# Substitutions in a minibinder against peptidyl-tRNA hydrolase

The starting design is a helical minibinder of 65 residues that lays its first and third helices against peptidyl-tRNA hydrolase from Gammaproteobacteria. All structures and outcomes described here are computed predictions, with no experimental measurement behind them.

Target sequence: MPLDELAQLIAGGEKDEAPEEGLYIYSIVPTSLEMDAGKASAQNGHAFEYSLKCARHLVPEIAERYENHETRGSKVALKAKNQQQLVKAYVQARELGLPCALVADRTHVMPPHFDGSPIITACAIGPCTKAQARPITKKFQCL

Starting design: DEVEEIIRLAFNIFSDGGNKISYEKFAEAVRRLAKTMKSTQDLLEFVLYFAANGDPEEFLRRARQ

Predicted complex (target, then binder):
């Protein structure tokens, strides 16, 4: 077998595998809930997992690339002012057809608002490219 | 039940956004909508849309339709 044919079989990527734009999942948490780092990290973890689960149904090829691609997908944590901004980001992601998820939590207690009622603690968007997420993510700073 | 969970969740979102609305009025509106919706998922999406826009008066008005 000629060496150039073997390289095409092994590499596979030069024409279809040019460095592709990276895939990201963004997770947004509200500062109004005053979660400590451990709680926020756990909520981000749930959000990343739920959004990826959504992507496995909505865009299974993208989810597979995110999980199994050699360059591995990235995770980014962002902050928003309050729960309403999270829901706004979620609605916008739905309108754009992006994978997304909300995380609700009944264990976060912060008087006077939160007495065990469910609250939104995180919103994730992706896997998707930076460009796809930018209309939403440009509004938020890194956590 | 699921409708009551939706009520509590959405009310917290409105309150966190600075909107003032009576819990009782809001809950009654959601319960009315629940009777007309095909599923609780449809109800949740509708309620989240209005919670995101922070307009409880528009929500109450639409719930009467």

Binder helix 1 follows a loop and strand of the target, with Arg8, Leu9 and Asn12 lying along target residues Ser117 to Ile120. At one end, Glu5 forms a salt bridge with target Arg106. At the other, Ile13 rests on target Gln84, Val87 and Ile120, and Asp16 hydrogen-bonds to target Ser32 and Gln83.

Binder helix 3 meets a target helix. Glu45 pairs with target Arg94, Leu48 and Ala52 cover target Val87, and the backbone of Ala51 hydrogen-bonds to target Gln84. Each step modifies the running best and is compared with it.

## Step 1: L9I/E58P

L9I/E58P ranks higher than the starting design and becomes the running best. Ile9 keeps leucine's contacts with target Pro118 and Ile120 but leaves Ile119, while binder Glu5, Ile13 and Ala52 gain packing against target Pro118, Gln83 and Val91, respectively. Position 58, in helix 4, has no steady target contact before or after. The binder may be settling more closely, though neither substitution can be credited alone.

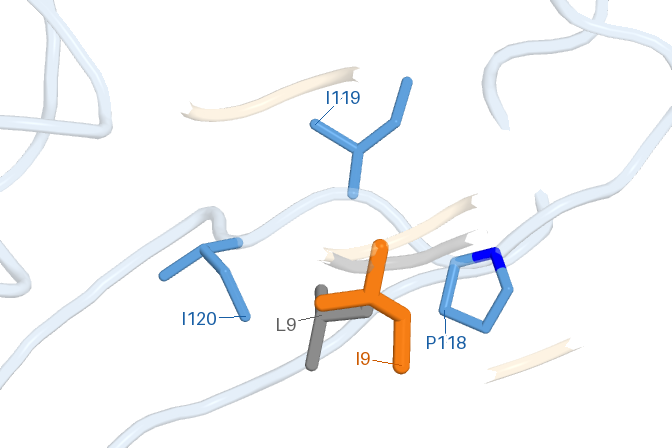
L9I beside target Pro118, Ile119 and Ile120, with the old side chain in gray, the new one in orange and target residues in blue. These views use one predicted model apiece and draw its polar contacts as dashes; a bond that most other predictions lack is treated as absent in the text.

## Step 2: I9Q/G17A/L48K/G54Y

I9Q/G17A/L48K/G54Y ranks far lower, and the binder cannot be placed reliably. The two glycines only graze the target, whereas Ile9 and Leu48 cover its nonpolar Pro118, Ile120 and Val87. Bringing an amide and a charge onto that surface is a plausible cause.

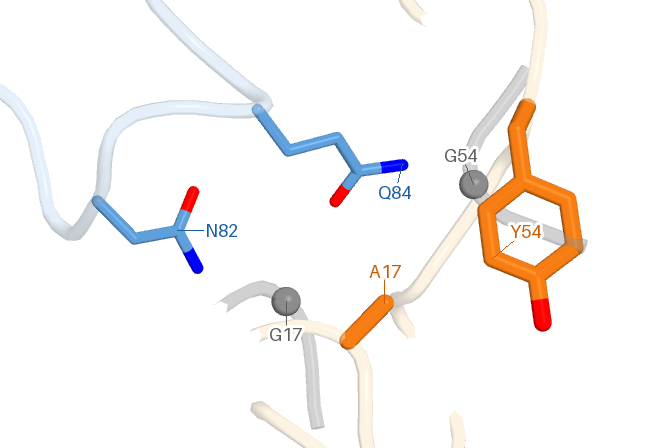
G54Y and G17A near target Asn82 and Gln84, overlaid on the earlier design's pose.

## Step 3: I13H/D16S

With I13H/D16S, the design ranks far lower and has no dependable bound arrangement. Histidine puts a polar ring where Ile13 fits against target Val87 and Ile120. Serine is probably too short to reproduce the hydrogen bonds from Asp16 to target Ser32 and Gln83.

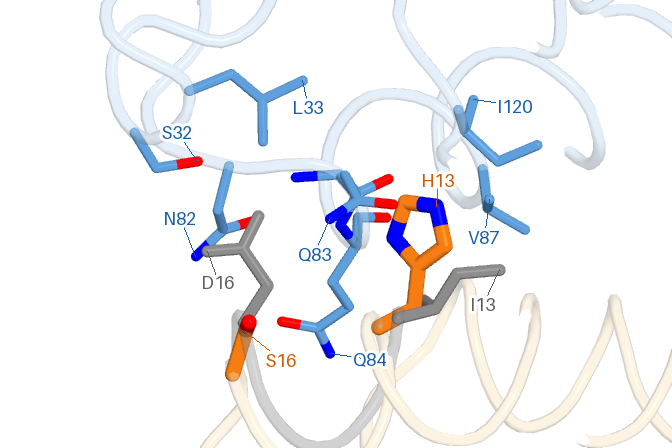
I13H and D16S on the earlier design's pose, near target Ser32, Gln83, Gln84 and Val87.

## Step 4: L48V/A51Y

The L48V/A51Y variant ranks far lower, its position on the target uncertain. Valine shortens the side chain that reaches target Val87, and tyrosine adds a large ring where alanine just brushes target Gln84. Lost packing, crowding or both could be responsible.

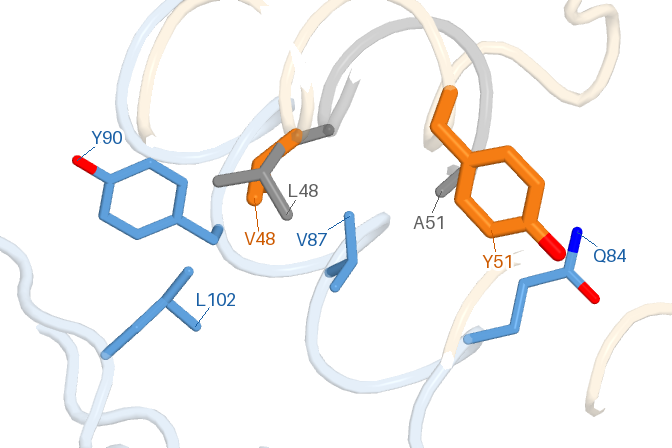
L48V and A51Y with target Gln84, Val87, Tyr90 and Leu102.

## Step 5: R8H/N53A

R8H/N53A ranks higher, and both substitutions are carried forward. Arg8 in the running best lies against target Ser117 alone, whereas His8 also meets Pro118, perhaps because a flat ring sits well on proline. Position 53 stays at the fringe of target Gln84, and binder Ile13 loses contact with target Ile120.

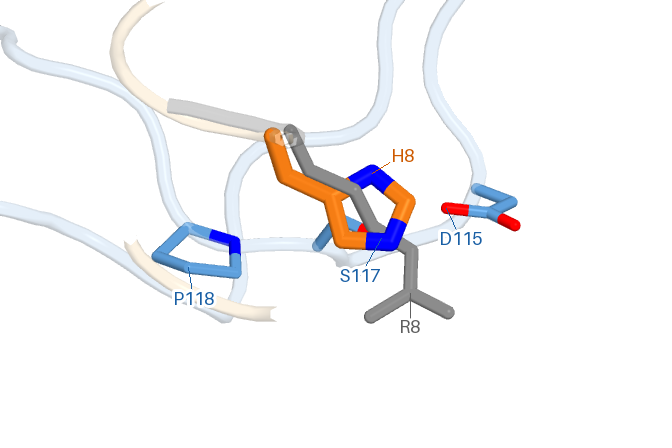
R8H beside target Asp115, Ser117 and Pro118.

## Step 6: I13K/A53R

I13K/A53R ranks far lower and yields no trustworthy placement. Ile13 nestles among target Gln83, Gln84 and Val87, where a lysine charge would probably be costly to bury. The bulky arginine at peripheral position 53 may also contribute.

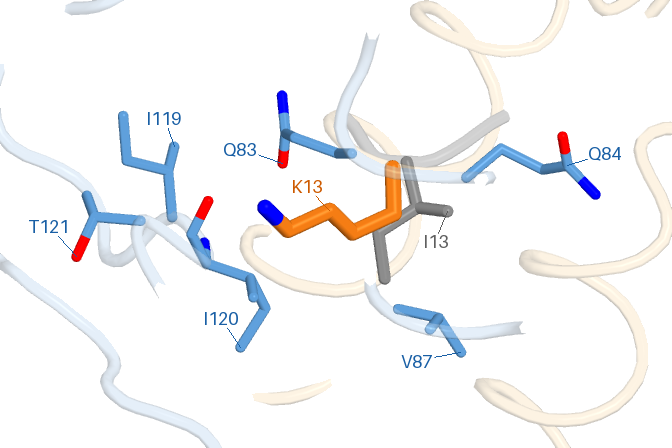
I13K superimposed on the earlier design's pose, among target Gln83, Gln84, Val87 and Ile120.

## Step 7: H8R/I13T

The pair H8R/I13T ranks lower. Arg8 touches target Pro118 but loses Ser117, which gains a hydrogen bond from binder Asn12. Thr13 keeps the same neighbours as isoleucine, so the contacts explain little, although its hydroxyl may be poorly suited to target Val87.

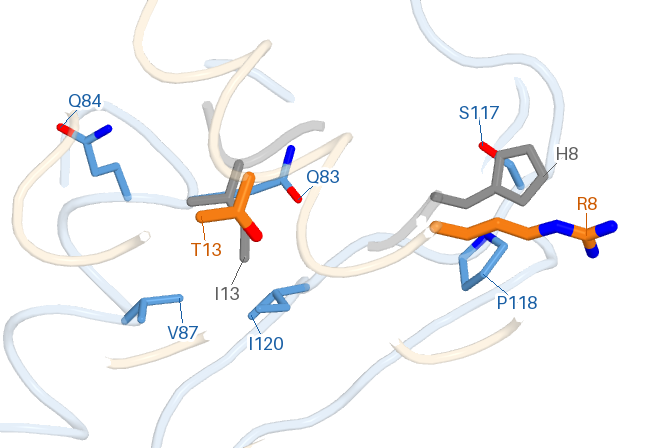
I13T and H8R with target Gln83, Gln84, Val87, Ser117 and Pro118.

## Step 8: I9Y/N12H/D16Q/A53T

I9Y/N12H/D16Q/A53T ranks far lower, with no reliable model of the complex. Every new side chain is larger than the one it replaces. Tyr9 may crowd target Pro118 and Ile120, and the neutral Gln16 may fail to match aspartate's bonds to target Ser32 and Gln83.

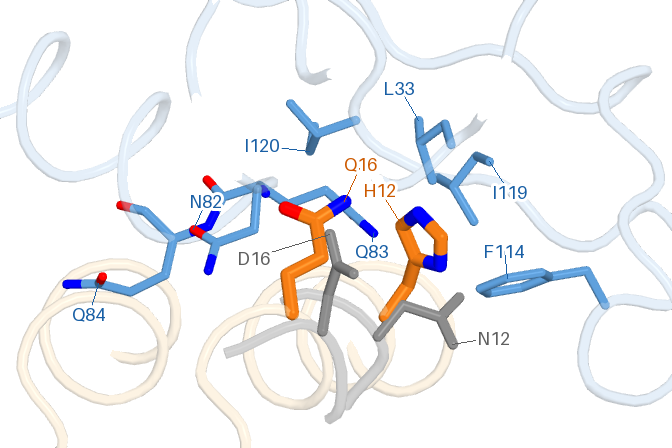
D16Q and N12H overlaid on the earlier design's pose, near target Asn82, Gln83 and Ile119.

## Step 9: E5D/I13V

E5D/I13V ranks higher and becomes the running best. Both side chains shrink while keeping their chemistry: Asp5 still pairs with target Arg106 and touches Pro118, and Val13 still meets target Gln83, Gln84 and Val87. Binder Tyr49 gains contact with target Val91. Since valine resembles threonine in shape, the contrast with step 7 suggests that position 13 prefers a nonpolar group, though neither step isolates it.

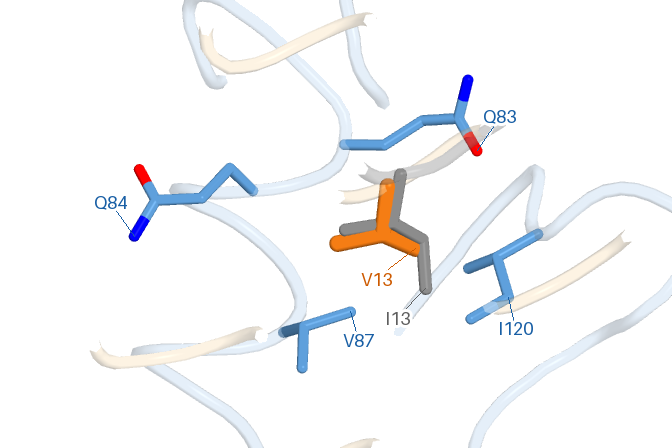
I13V among target Gln83, Gln84, Val87 and Ile120.

## Step 10: N12R/A51L

With N12R/A51L, the design ranks lower. Arg12 stays on target Ile119 and adds a hydrogen bond to the backbone of target His113, while the Leu51 backbone bonds to target Gln84. Binder Leu48 reaches target Leu102, but Glu45 loses its hydrogen bond to target Tyr90. These mixed changes do not clearly account for the result.

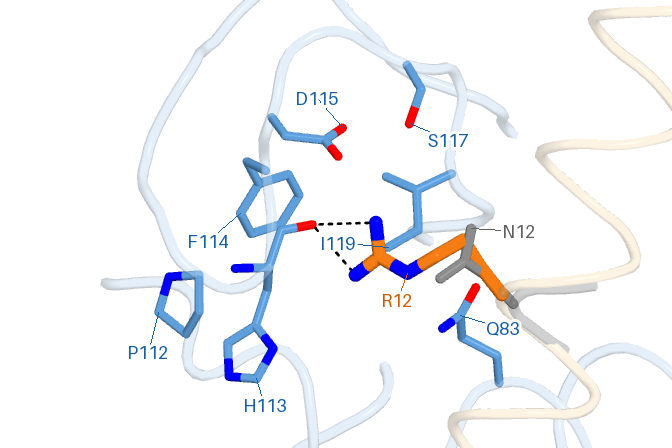
N12R near target His113, Phe114 and Ile119.

## Step 11: D5H/E45F/A52P

D5H/E45F/A52P ranks far lower and leaves the binder without a credible placement. It removes the acidic partners of target Arg106 and Arg94. Proline may also distort helix 3 where Ala52 lies against target Val87, Lys88 and Val91 and bonds through its backbone to Gln84.

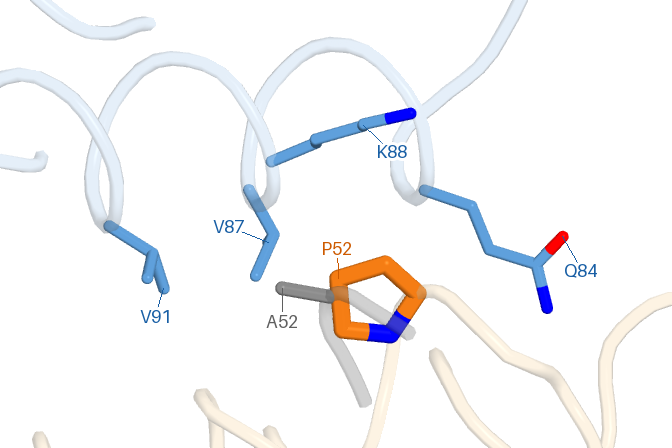
A52P beside target Gln84, Val87, Lys88 and Val91.

## Step 12: E45K/L48V

The E45K/L48V variant ranks far lower. Lys45 places a positive charge beside target Arg94, so a salt bridge presumably gives way to repulsion. Val48 still touches target Val87, and the backbone hydrogen bond to target Gln84 shifts from binder Ala52 to Ala51.

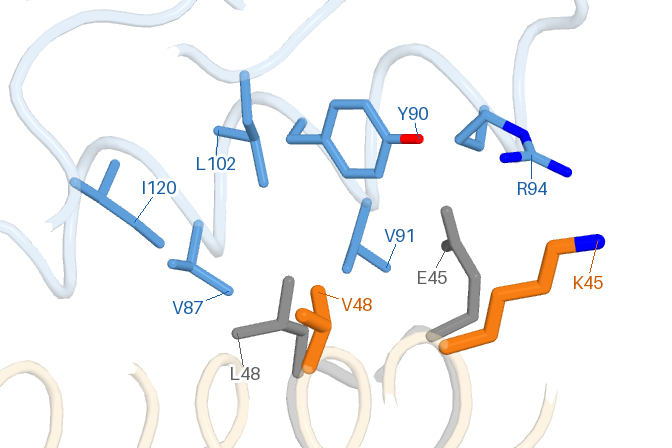
L48V and E45K with target Val87, Tyr90 and Arg94.

## Step 13: E45W/A52L

E45W/A52L also ranks far lower. Trp45 leans on target Arg94 but supplies neither the salt bridge nor the hydrogen bond to Tyr90. Leu52 retains target Gln84 and Val87 yet loses Lys88 and Val91, suggesting that alanine fits this helix face more closely.

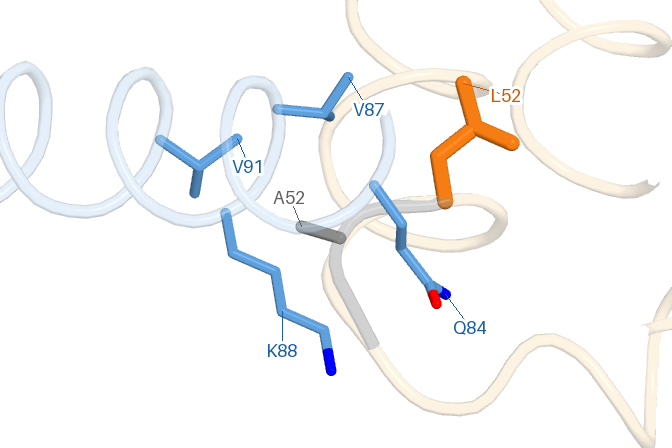
A52L against target Gln84, Val87, Lys88 and Val91.

## Step 14: D5T/N12L

After D5T/N12L, the design ranks far lower. Thr5 remains on target Pro118 without the salt bridge to Arg106, and Leu12 remains on target Ile119. Farther along, binder Val13 loses target Gln83, and Asp16 loses hydrogen bonds to target Asn82 and Gln83, which suggests that the disturbance spreads along helix 1.

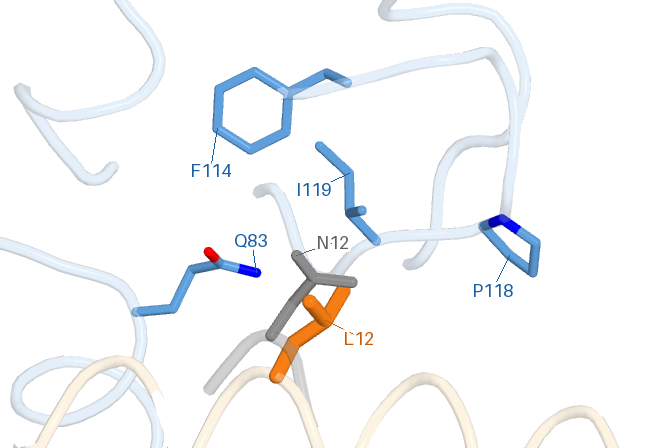
N12L with target Gln83, Phe114, Pro118 and Ile119.

## Step 15: N12S/L48V/Y49W/A53Y

N12S/L48V/Y49W/A53Y ranks far lower. Ser12 exchanges packing on target Ile119 for a hydrogen bond to Gln83, Trp49 spans target Val91 and Glu95, and Tyr53 stays marginal. Val48 now scarcely reaches target Val87. Binder Glu45 loses its bond to target Tyr90, and the bond to target Gln84 again moves from Ala52 to Ala51. New contacts at the rim apparently cannot offset a looser centre.

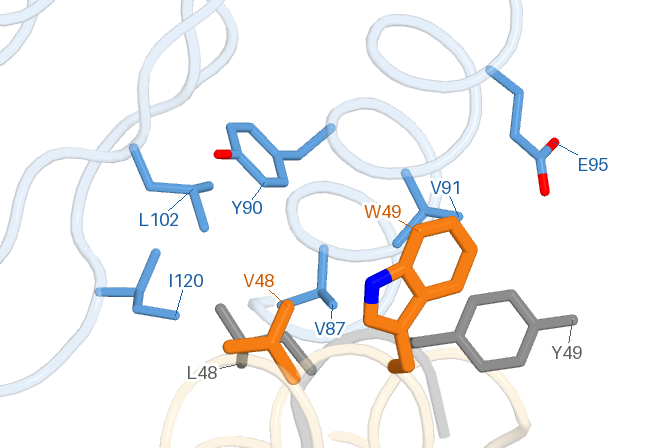
L48V and Y49W near target Val87, Tyr90, Val91 and Glu95.

## Step 16: N12R/G17A/F59L

N12R/G17A/F59L ranks higher and is carried forward. Ala17 now rests on target Gln84, which glycine only skims, and may also steady helix 1. Arg12 keeps the contact with target Ile119, and Leu59 stays off the interface. The gain comes although binder Asp16, Glu45 and Tyr49 lose interactions with target Asn82, Tyr90 and Val91, respectively. N12R and G17A each appear earlier in a lower-ranking variant, so a combination's outcome need not apply to each member.

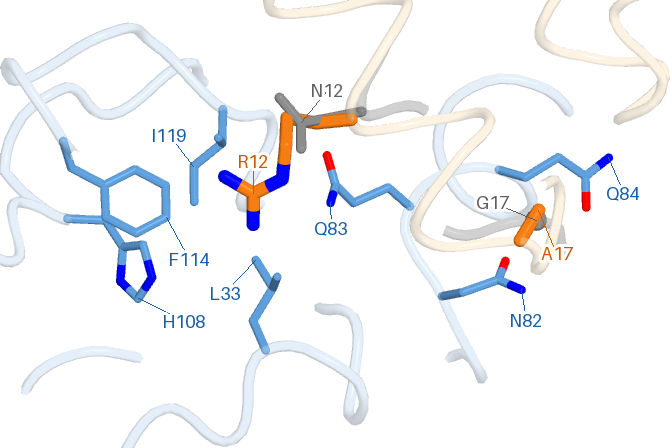
N12R and G17A with target Asn82, Gln84, Phe114 and Ile119.

## Step 17: S15T/S22D/F46V/Y49K

The combination S15T/S22D/F46V/Y49K ranks higher, giving a new running best. Positions 15, 22 and 46 make no lasting target contact, and Lys49 only brushes target Val91. The unchanged binder Leu48, however, now reaches target Tyr90 and Leu102, so the benefit may be indirect, through the seating of helix 3.

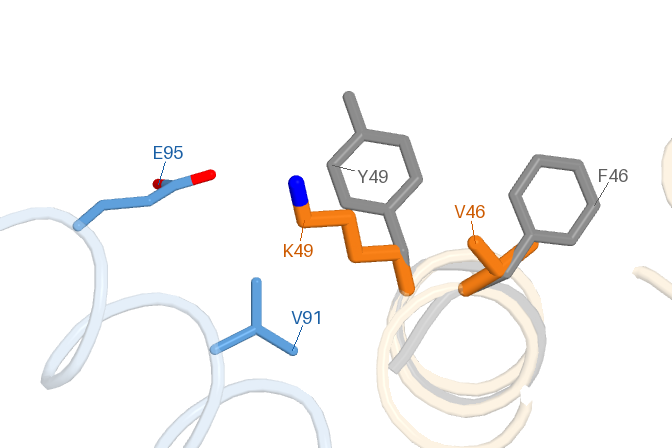
Y49K and F46V near target Val91 and Glu95.

## Step 18: F11Y/K25E/D42E/R64A

F11Y/K25E/D42E/R64A ranks about level with the running best and is not retained. None of these positions engages the target steadily before or after substitution, which is consistent with the neutral result.

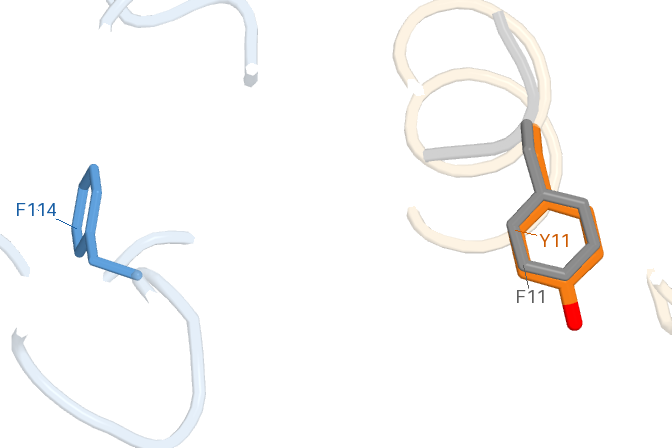
F11Y with target Phe114.

## Step 19: I9F/E45W/L48S/G54N

I9F/E45W/L48S/G54N ranks far lower. Phe9 keeps target Ile120 but loses Pro118, and Trp45 trades the salt bridge for packing along target Val91, Arg94 and Glu95. Ser48 retains only target Tyr90, which binder Leu44 now also touches, while Asn54 remains peripheral. Binder Val13 loses target Gln83 and Val87, and Asp16 loses target Ser32, so both helices appear less well seated.

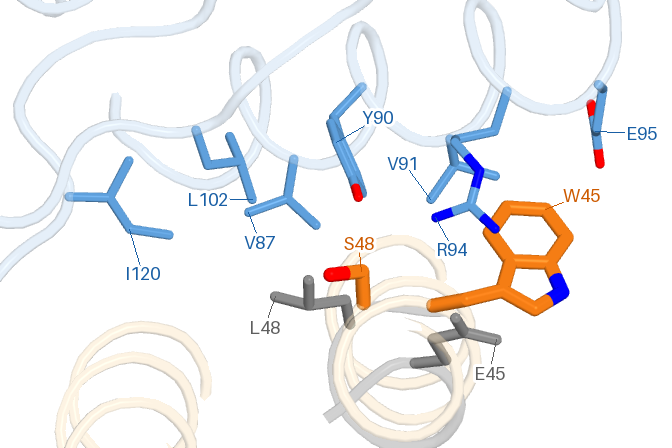
L48S and E45W with target Val87, Tyr90, Arg94 and Leu102.

## The final design

The overall best is the design from step 17, which ranks far higher than the start and has a confidently predicted interface. It carries E5D/R8H/L9I/N12R/I13V/S15T/G17A/S22D/F46V/Y49K/N53A/E58P/F59L.

Final sequence: DEVEDIIHIAFRVFTDAGNKIDYEKFAEAVRRLAKTMKSTQDLLEVVLKFAAAGDPEPLLRRARQ

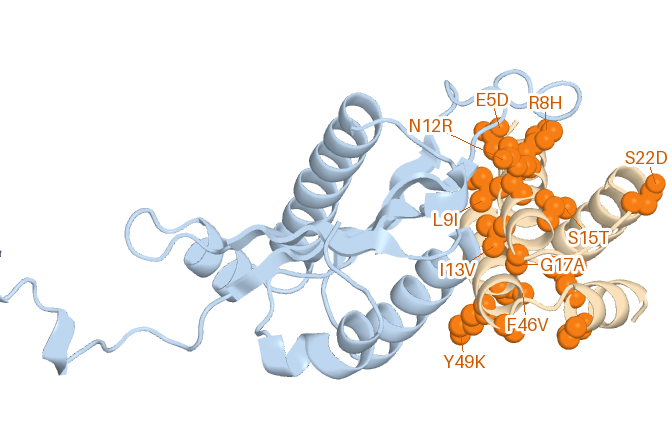
The final complex, with the target in pale blue, the binder in pale orange and side chains that differ from the start as orange spheres.

## What this target wants from a binder

The predictions favor a nonpolar centre built from side chains of modest size. Binder Ile9 covers target Pro118 and Ile120, while Val13, Leu48 and Ala52 surround target Val87. Position 48 appears to need leucine's reach, whereas alanine suits positions 17 and 52. Along the target's loop and strand, binder His8 and Arg12 add packing.

Around that centre, the predictions favor acidic anchors: aspartate or glutamate at position 5 for target Arg106, aspartate at 16 for target Ser32 and Gln83, and glutamate at 45 for target Arg94. Every variant lacking one of these acids ranks far lower.

Because substitutions always arrive in groups, these preferences remain inferences. For predicted binding, the changes to avoid are removal of those acids, polar or charged residues at 9, 13 and 48, a shorter side chain at 48, aromatic rings at 9, added bulk at 51 or 52, and proline at 52.